Target, an XRE-family helix-turn-helix transcriptional regulator from Paenibacillus: MNLNLKEVGKRIRLVRKSRYRTAKAFSEFLGLSERHIHNIESGKNLPSFEILAQITNEFHVTIDFILFGQKRGLVYEENWDALLNTFNSLSPDGRQTLFHIAKELLRLENKITGGNSE

Starting antibody Fv, numbered sequentially along each chain: VH: EVQLVESGGGLVQPGRSLRLSCTASGFTFSDYPFSWVRQAPGKGLEWVAEIYNKEASYHTEYAESVKGRFTISRDDSKSIVYLQMNSLRTEDTALYYCTRVAKEYVPEKNIYAFFMDVWGKGTTVTVSS VL: DIQMTQSPSSVSASVGDRVTITCRASQSVDEDLNWYQQKPGKAPKLLIYAADVLHSGVPSRFSGSGSGTDFTLTISSLQPEDFASYFCQQTEYAAMTFGGGTKVEME

Folding the sequences together gives this model.
């Protein structure tokens, strides 16, 4: 599997711009030179694993997203992040209720479609 | 209504100091960066300074023409942006606008765009002997 | 700080005319280029961001184009309310530099 360094750089630039408008502000945050950030974002350099770990941890994105984009892990659910954020924003009791509702919906869906498999 | 109101302008002598205030209302102040932009009489727009929000560690940037003399700051609890202007010069004479810096994701280009979507009416600073 | 050179500095035009304003950056700003309109005694108003995206409520007669260093604002059919000054702005670098402005005035 070949990495597309230009696309990796574009995704890092996108993630950076979610919080830091400029490469300068981002470089100061990471303790790197502005030129180094420009080289990463343009695809001239792949970031070190240490830099990737900082970005993914700080911006709550995955290494899989940075390296390969959304199409690998998130084709299933465009709304997955929203669903997780909703779940995490609920109380413990709210989370259990949501989980119970999801299980009952699956049970009902299986009941309706079970005749199709017979 | 979304609103920015500047105050603190006036007539001062060269070498003196002045502090501008920008009071925000009608939106979640802590979500946004802010900038000061000035306009000398009959001239164009000149960006002066920017202060980021808490998420970006309140990072600040300054135009070269004011670096070392001006300080931008903010008080999120009061929803106020400040511009402390020291060692004022005659070329600092201008109408000073406070602006909100907005961010928008542009899916067609897969980028975040930044722009000044809310402006105050400005406060006039005149530096003259 | 990056320099933004805007031309022309003024243009005389009539209602219905097509008006074209250019903005050149001293180094690439990618697509991080905005256009603002300012009428006398008023604060600037955003027209276009990301080089070619119309801000909400801006009439479709306004359009933007370009990337890198060369950018264009076009008013396809000038209306009476369009006589104003227009400014480009880059947001790629720390200093959010404006162009010098273009005054569109009635012929």

The site is a largely basic stretch of the target. Arg13, Lys17, Arg19 and Lys24 sit in helices on either side of a loop formed by Tyr20, Arg21 and Thr22. All structures and outcomes here are computed, with no binding measured.

## Trial 1

Problem: Does heavy-chain Ala56Tyr + Lys103Tyr outperform the starting design at binding?

Solution: No, it is predicted to underperform. In CDR-H2, Tyr56 adds hydrogen bonds to the target backbone, but CDR-H3 position 103 lets go of target Ser18. The pose shifts, and heavy-chain Glu55 loses its salt bridge to target Arg19. Either swap could be responsible, and the start remains the working design.

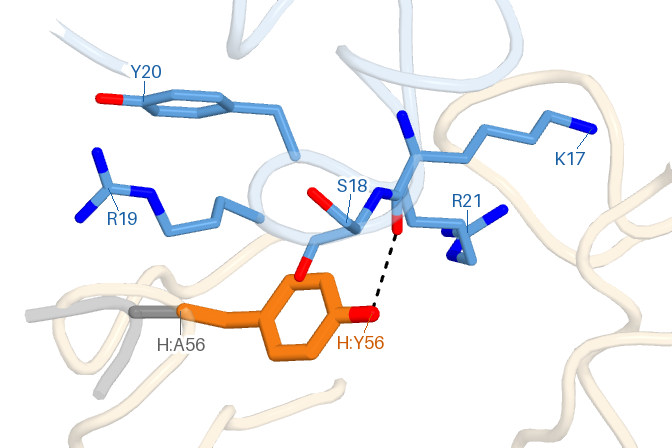
Heavy-chain Ala56Tyr beside target Lys17 to Arg21, with the old side chain gray, the new one orange and the target blue. In every panel, a dashed line is a polar contact in that particular model; the text goes by what most predictions agree on, which may be fewer bonds.

## Trial 2

Problem: True or false: heavy-chain Phe114Tyr makes the antibody a weaker binder.

Solution: False, it is predicted to bind more strongly. This CDR-H3 ring still lies against target Lys17 and Arg21, and it now hydrogen-bonds to the Lys17 backbone, as does heavy-chain Tyr112. In this setting, those bonds may outweigh a lost salt bridge between light-chain Glu92 and target Lys17. The swap is kept.

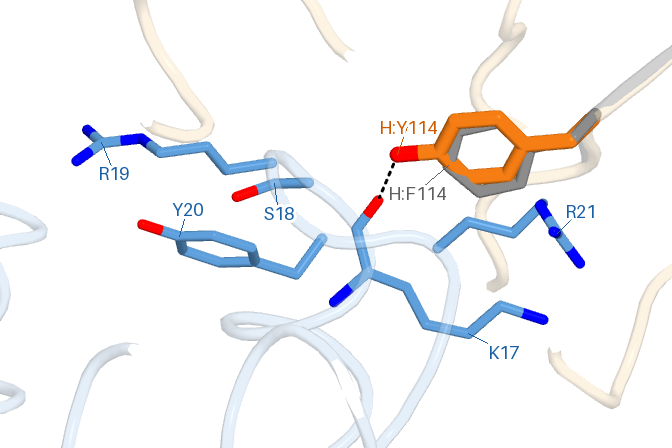
Heavy-chain Phe114Tyr beside target Lys17 to Arg21.

## Trial 3

Problem: Could heavy-chain Pro33Tyr + Tyr112Pro weaken the interaction?

Solution: Unlikely; it is expected to strengthen it. In CDR-H1, Pro33 has no steady contact, whereas the longer tyrosine hydrogen-bonds to the backbone of target Arg19. In CDR-H3, Pro112 gives up target Ser18 but retains Leu14 and Lys17. The pose shifts, and heavy-chain Ile111 meets target Arg13. Both swaps are carried forward, their separate contributions unknown.

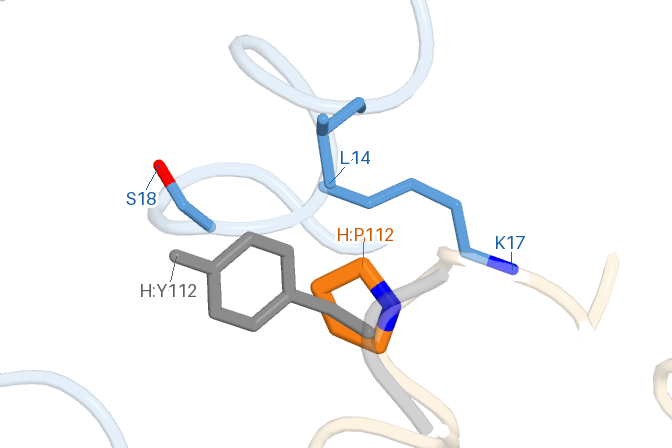
Heavy-chain Tyr112Pro with target Leu14, Lys17 and Ser18.

## Trial 4

Problem: Consider heavy-chain Glu104Asn + Ile111Asn, both in CDR-H3. Is it worth it?

Solution: Probably not; binding is predicted to fall. Ile111 rests against target Arg13, Leu14 and Lys17, while asparagine offers only a hydrogen bond to Lys17. Position 104, previously without a steady partner, reaches target Asn110. That gain may not repay the lost nonpolar contact, and the pair is dropped.

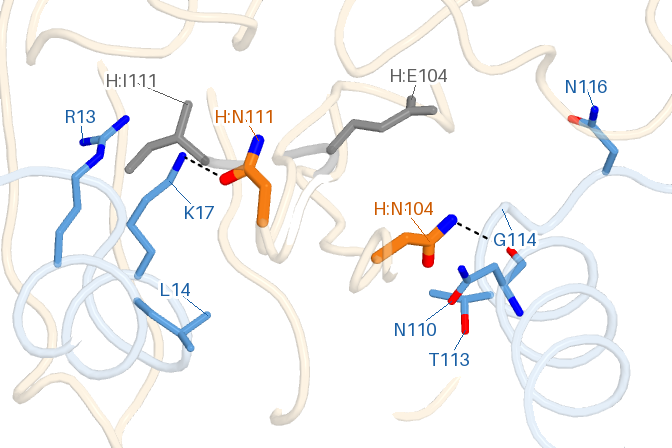
Heavy-chain Glu104Asn + Ile111Asn with target residues including Arg13, Leu14, Lys17 and Asn110.

## Trial 5

Problem: How would you summarise the binding consequence of heavy-chain Glu104Leu + light-chain Ala94Asp?

Solution: Reduced predicted binding. Heavy-chain position 104 has no steady contact before or after. In CDR-L3, Asp94 keeps the backbone bond to target Arg21 and gains a salt bridge to Lys24, but sits near target Glu34. Repulsion may offset the bridge, though the contacts do not settle the cause. Neither swap is kept.

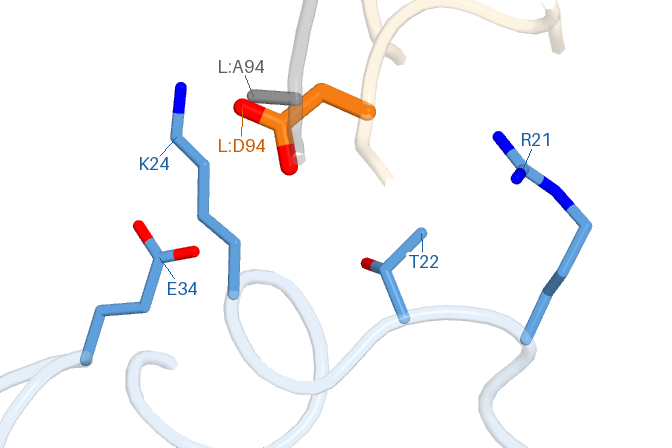
Light-chain Ala94Asp with target Arg21, Thr22, Lys24 and Glu34.

## Trial 6

Problem: Does light-chain Asp30Lys + Tyr93Gly outperform the working design at binding?

Solution: Yes, it is predicted to outperform it. Charge does not explain this, since CDR-L1 position 30 trades a salt bridge with target Arg13 for contact between like charges. In CDR-L3, Gly93 keeps the backbone bond to target Arg21, which needs no side chain. The benefit may arise elsewhere, as heavy-chain Tyr33 and Glu50 gain contacts with target Arg21. Both swaps join the working design.

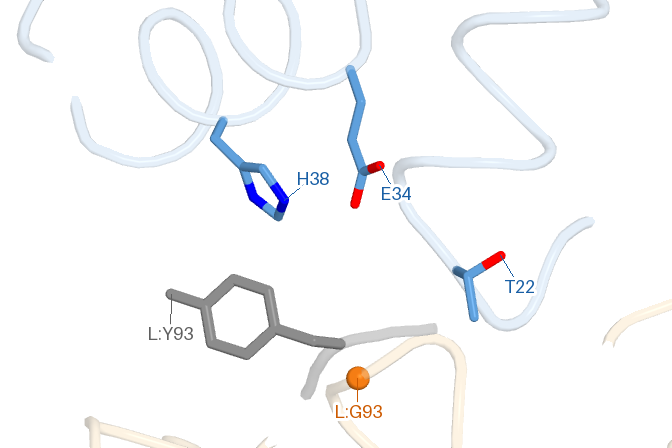
Light-chain Tyr93Gly with target Thr22, Glu34 and His38.

## Trial 7

Problem: True or false: heavy-chain Ile111Asp + Tyr114Glu makes the antibody a weaker binder.

Solution: True, predicted binding becomes far weaker. Both acids form salt bridges with target Lys17, and Asp111 also pairs with target Arg13. However, the isoleucine's nonpolar contacts and the tyrosine's backbone bond vanish, and the pose shifts. Lysine and arginine have long hydrocarbon stems, and covering these may matter more here than pairing their charges. The pair is rejected.

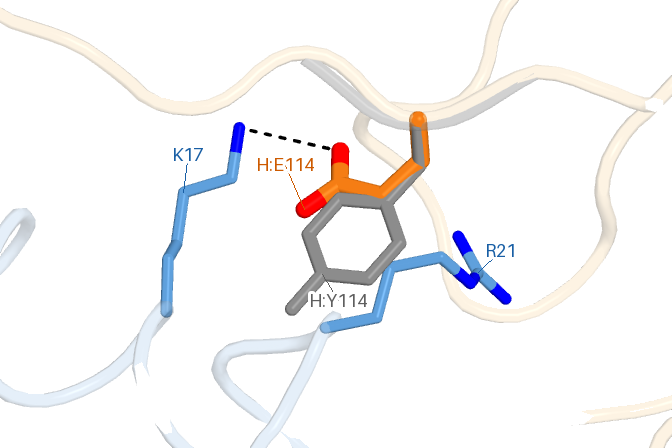
Heavy-chain Tyr114Glu with target Lys17 and Arg21.

## Trial 8

Problem: Could heavy-chain Ala56Trp weaken the interaction?

Solution: Yes, a large loss is predicted. Alanine touches target Tyr20, and tryptophan reaches Arg19 too. Yet heavy-chain Tyr33, Glu50 and Tyr52 lose contacts with target Arg21 or Thr22, with the backbone bond from Tyr52 moving to Arg21. The bulky ring probably disturbs the fit against this loop, so alanine stays.

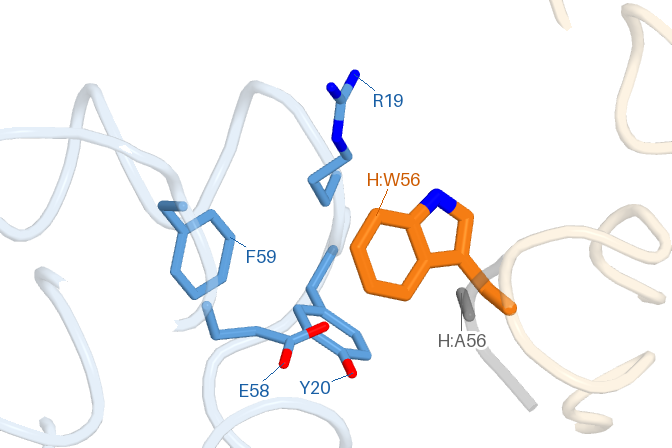
Heavy-chain Ala56Trp with target Arg19, Tyr20, Glu58 and Phe59.

## Trial 9

Problem: Is heavy-chain Tyr52Glu worth making?

Solution: Probably not; weaker binding is expected. This CDR-H2 tyrosine leans on target Tyr20 and Ala25 and hydrogen-bonds to Thr22. Glutamate only grazes the area, and heavy-chain Tyr33 loses its bond to target Arg21. The patch seems to suit a polar-tipped ring better than a charge. Tyrosine stays.

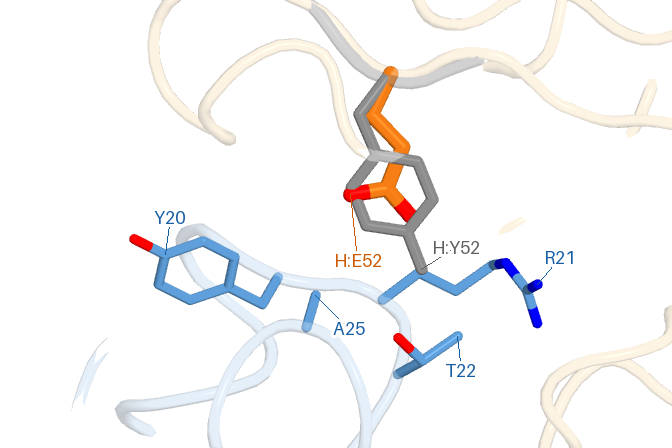
Heavy-chain Tyr52Glu with target Tyr20, Arg21, Thr22 and Ala25.

## Trial 10

Problem: What, in brief, does light-chain Asp32Asn + Gly93Asn do to binding?

Solution: It sharply reduces predicted binding. In CDR-L1, Asp32 forms salt bridges with target Arg13 and Lys17, while the neutral amide manages only a hydrogen bond to Lys17. Asn93 preserves the backbone bond to target Arg21, but some heavy-chain contacts with that loop disappear. The lost charge is a plausible cause, though it is not tested alone. Both swaps are discarded.

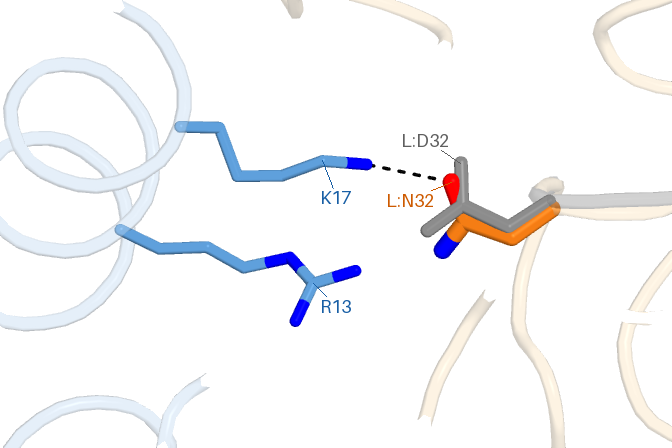
Light-chain Asp32Asn with target Arg13 and Lys17.

## Trial 11

Problem: Does heavy-chain Tyr52Ser + light-chain Glu92Arg outperform the working design?

Solution: No, it is predicted to underperform by a wide margin. The complex cannot be modelled reliably, so the new contacts are unknown. Serine removes the ring that meets target Tyr20 and Ala25, and arginine reverses a CDR-L3 charge that pairs with target Arg13. Either could hurt, and neither is kept.

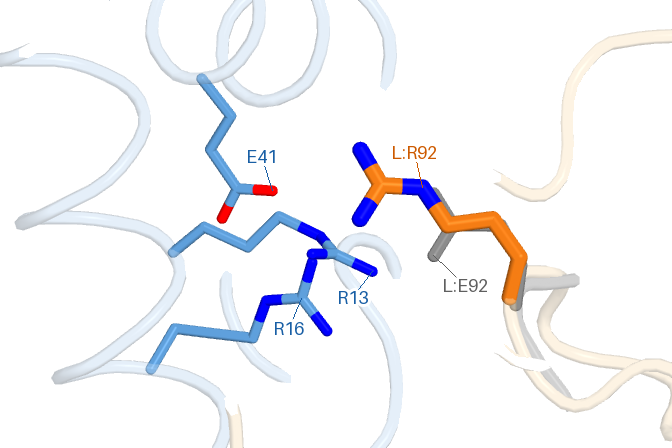
Light-chain Glu92Arg, laid onto the working design's pose, with target Arg13, Arg16 and Glu41.

## Trial 12

Problem: True or false: heavy-chain Tyr33Phe + Glu55Gln makes the antibody a weaker binder.

Solution: False; predicted binding barely shifts. Lacking the hydroxyl, Phe33 loses the bonds to the backbone of target Arg19 and Arg21. In CDR-H2, Gln55 still touches target Arg19 but forms no salt bridge. These polar links appear dispensable, perhaps because water competes for them. The working design is unchanged.

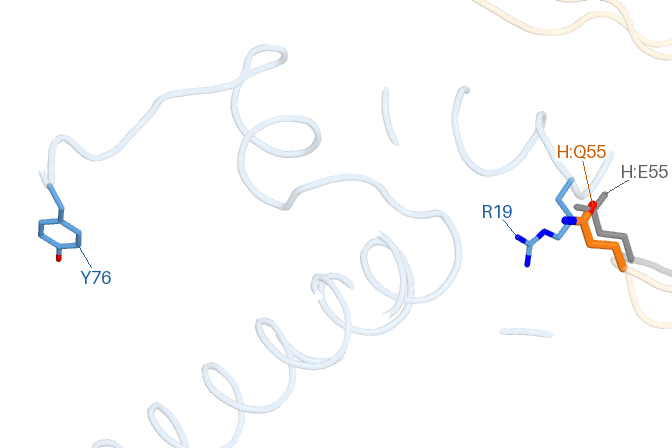
Heavy-chain Glu55Gln with target Arg19 and Tyr76.

## Trial 13

Problem: Could heavy-chain Glu55Ser + Glu108Arg weaken the interaction?

Solution: Unlikely; it is expected to stay similar. Ser55 remains against target Arg19 without the salt bridge, again suggesting that this bridge adds little. CDR-H3 position 108 has no steady target contact with either charge. The swaps are not adopted.

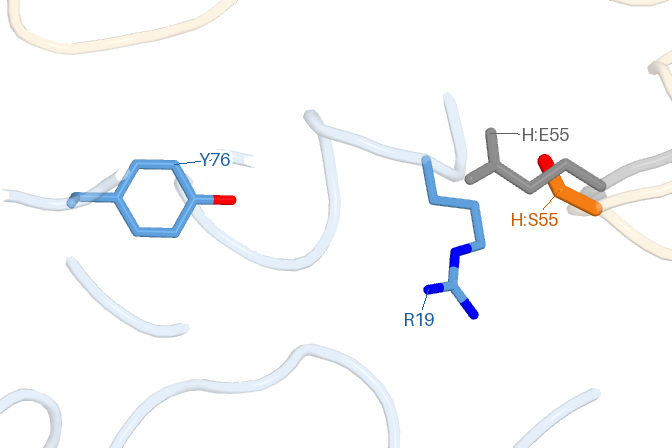
Heavy-chain Glu55Ser with target Arg19 and Tyr76.

## Trial 14

Problem: Consider heavy-chain Glu108His + Tyr114Phe. Is it worth it?

Solution: Not for binding; little change is expected. His108 finds no steady partner. Phe114 loses the bond to the target backbone but still covers target Lys17 and Arg21. Despite the gain in trial 2, the ring now seems to matter more than its hydroxyl. The working design stands.

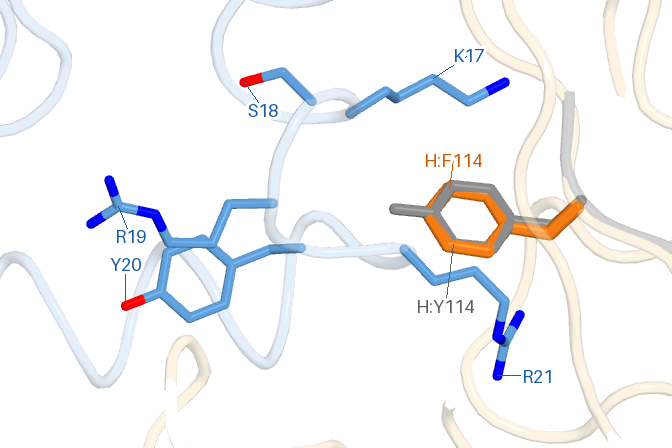
Heavy-chain Tyr114Phe beside target Lys17 to Arg21.

## What the predictions favor

The best design carries heavy-chain Pro33Tyr + Tyr112Pro + Phe114Tyr and light-chain Asp30Lys + Tyr93Gly. It is predicted to bind far better than the start, with a confidently modelled interface.

Its sequence: VH: EVQLVESGGGLVQPGRSLRLSCTASGFTFSDYYFSWVRQAPGKGLEWVAEIYNKEASYHTEYAESVKGRFTISRDDSKSIVYLQMNSLRTEDTALYYCTRVAKEYVPEKNIPAYFMDVWGKGTTVTVSS VL: DIQMTQSPSSVSASVGDRVTITCRASQSVKEDLNWYQQKPGKAPKLLIYAADVLHSGVPSRFSGSGSGTDFTLTISSLQPEDFASYFCQQTEGAAMTFGGGTKVEME

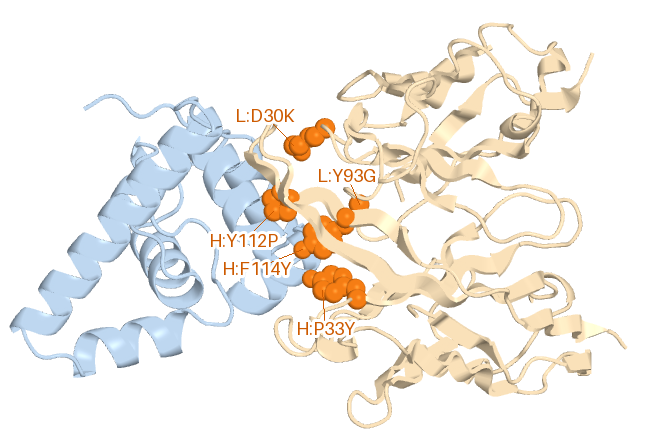
The whole final complex, with the target pale blue, the binder pale orange and side chains that differ from the start as orange spheres.

Around target Arg13, Leu14 and Lys17, the predictions favor nonpolar cover from heavy-chain Ile111, Pro112 and an aromatic ring at 114, with light-chain Glu31, Asp32 and Glu92 supplying the opposing charge. At the target's loop, they favor tyrosine at heavy-chain 52 and a small residue at 56. Target Arg21 is held by heavy-chain Glu50 and the CDR-L3 backbone, where glycine suffices at 93. Heavy-chain 33 appears to accept either tyrosine or phenylalanine, and 55 and 108 tolerate variety.

The predictions argue against bulk at heavy-chain 56 and against losing the ring at 52. On the less direct evidence of paired swaps, they also disfavor polar replacements for heavy-chain Ile111, an acid at heavy-chain 114, and removing the acids at light-chain 32 and 92. Basic as the site is, none of the variants that add an acid improves predicted binding.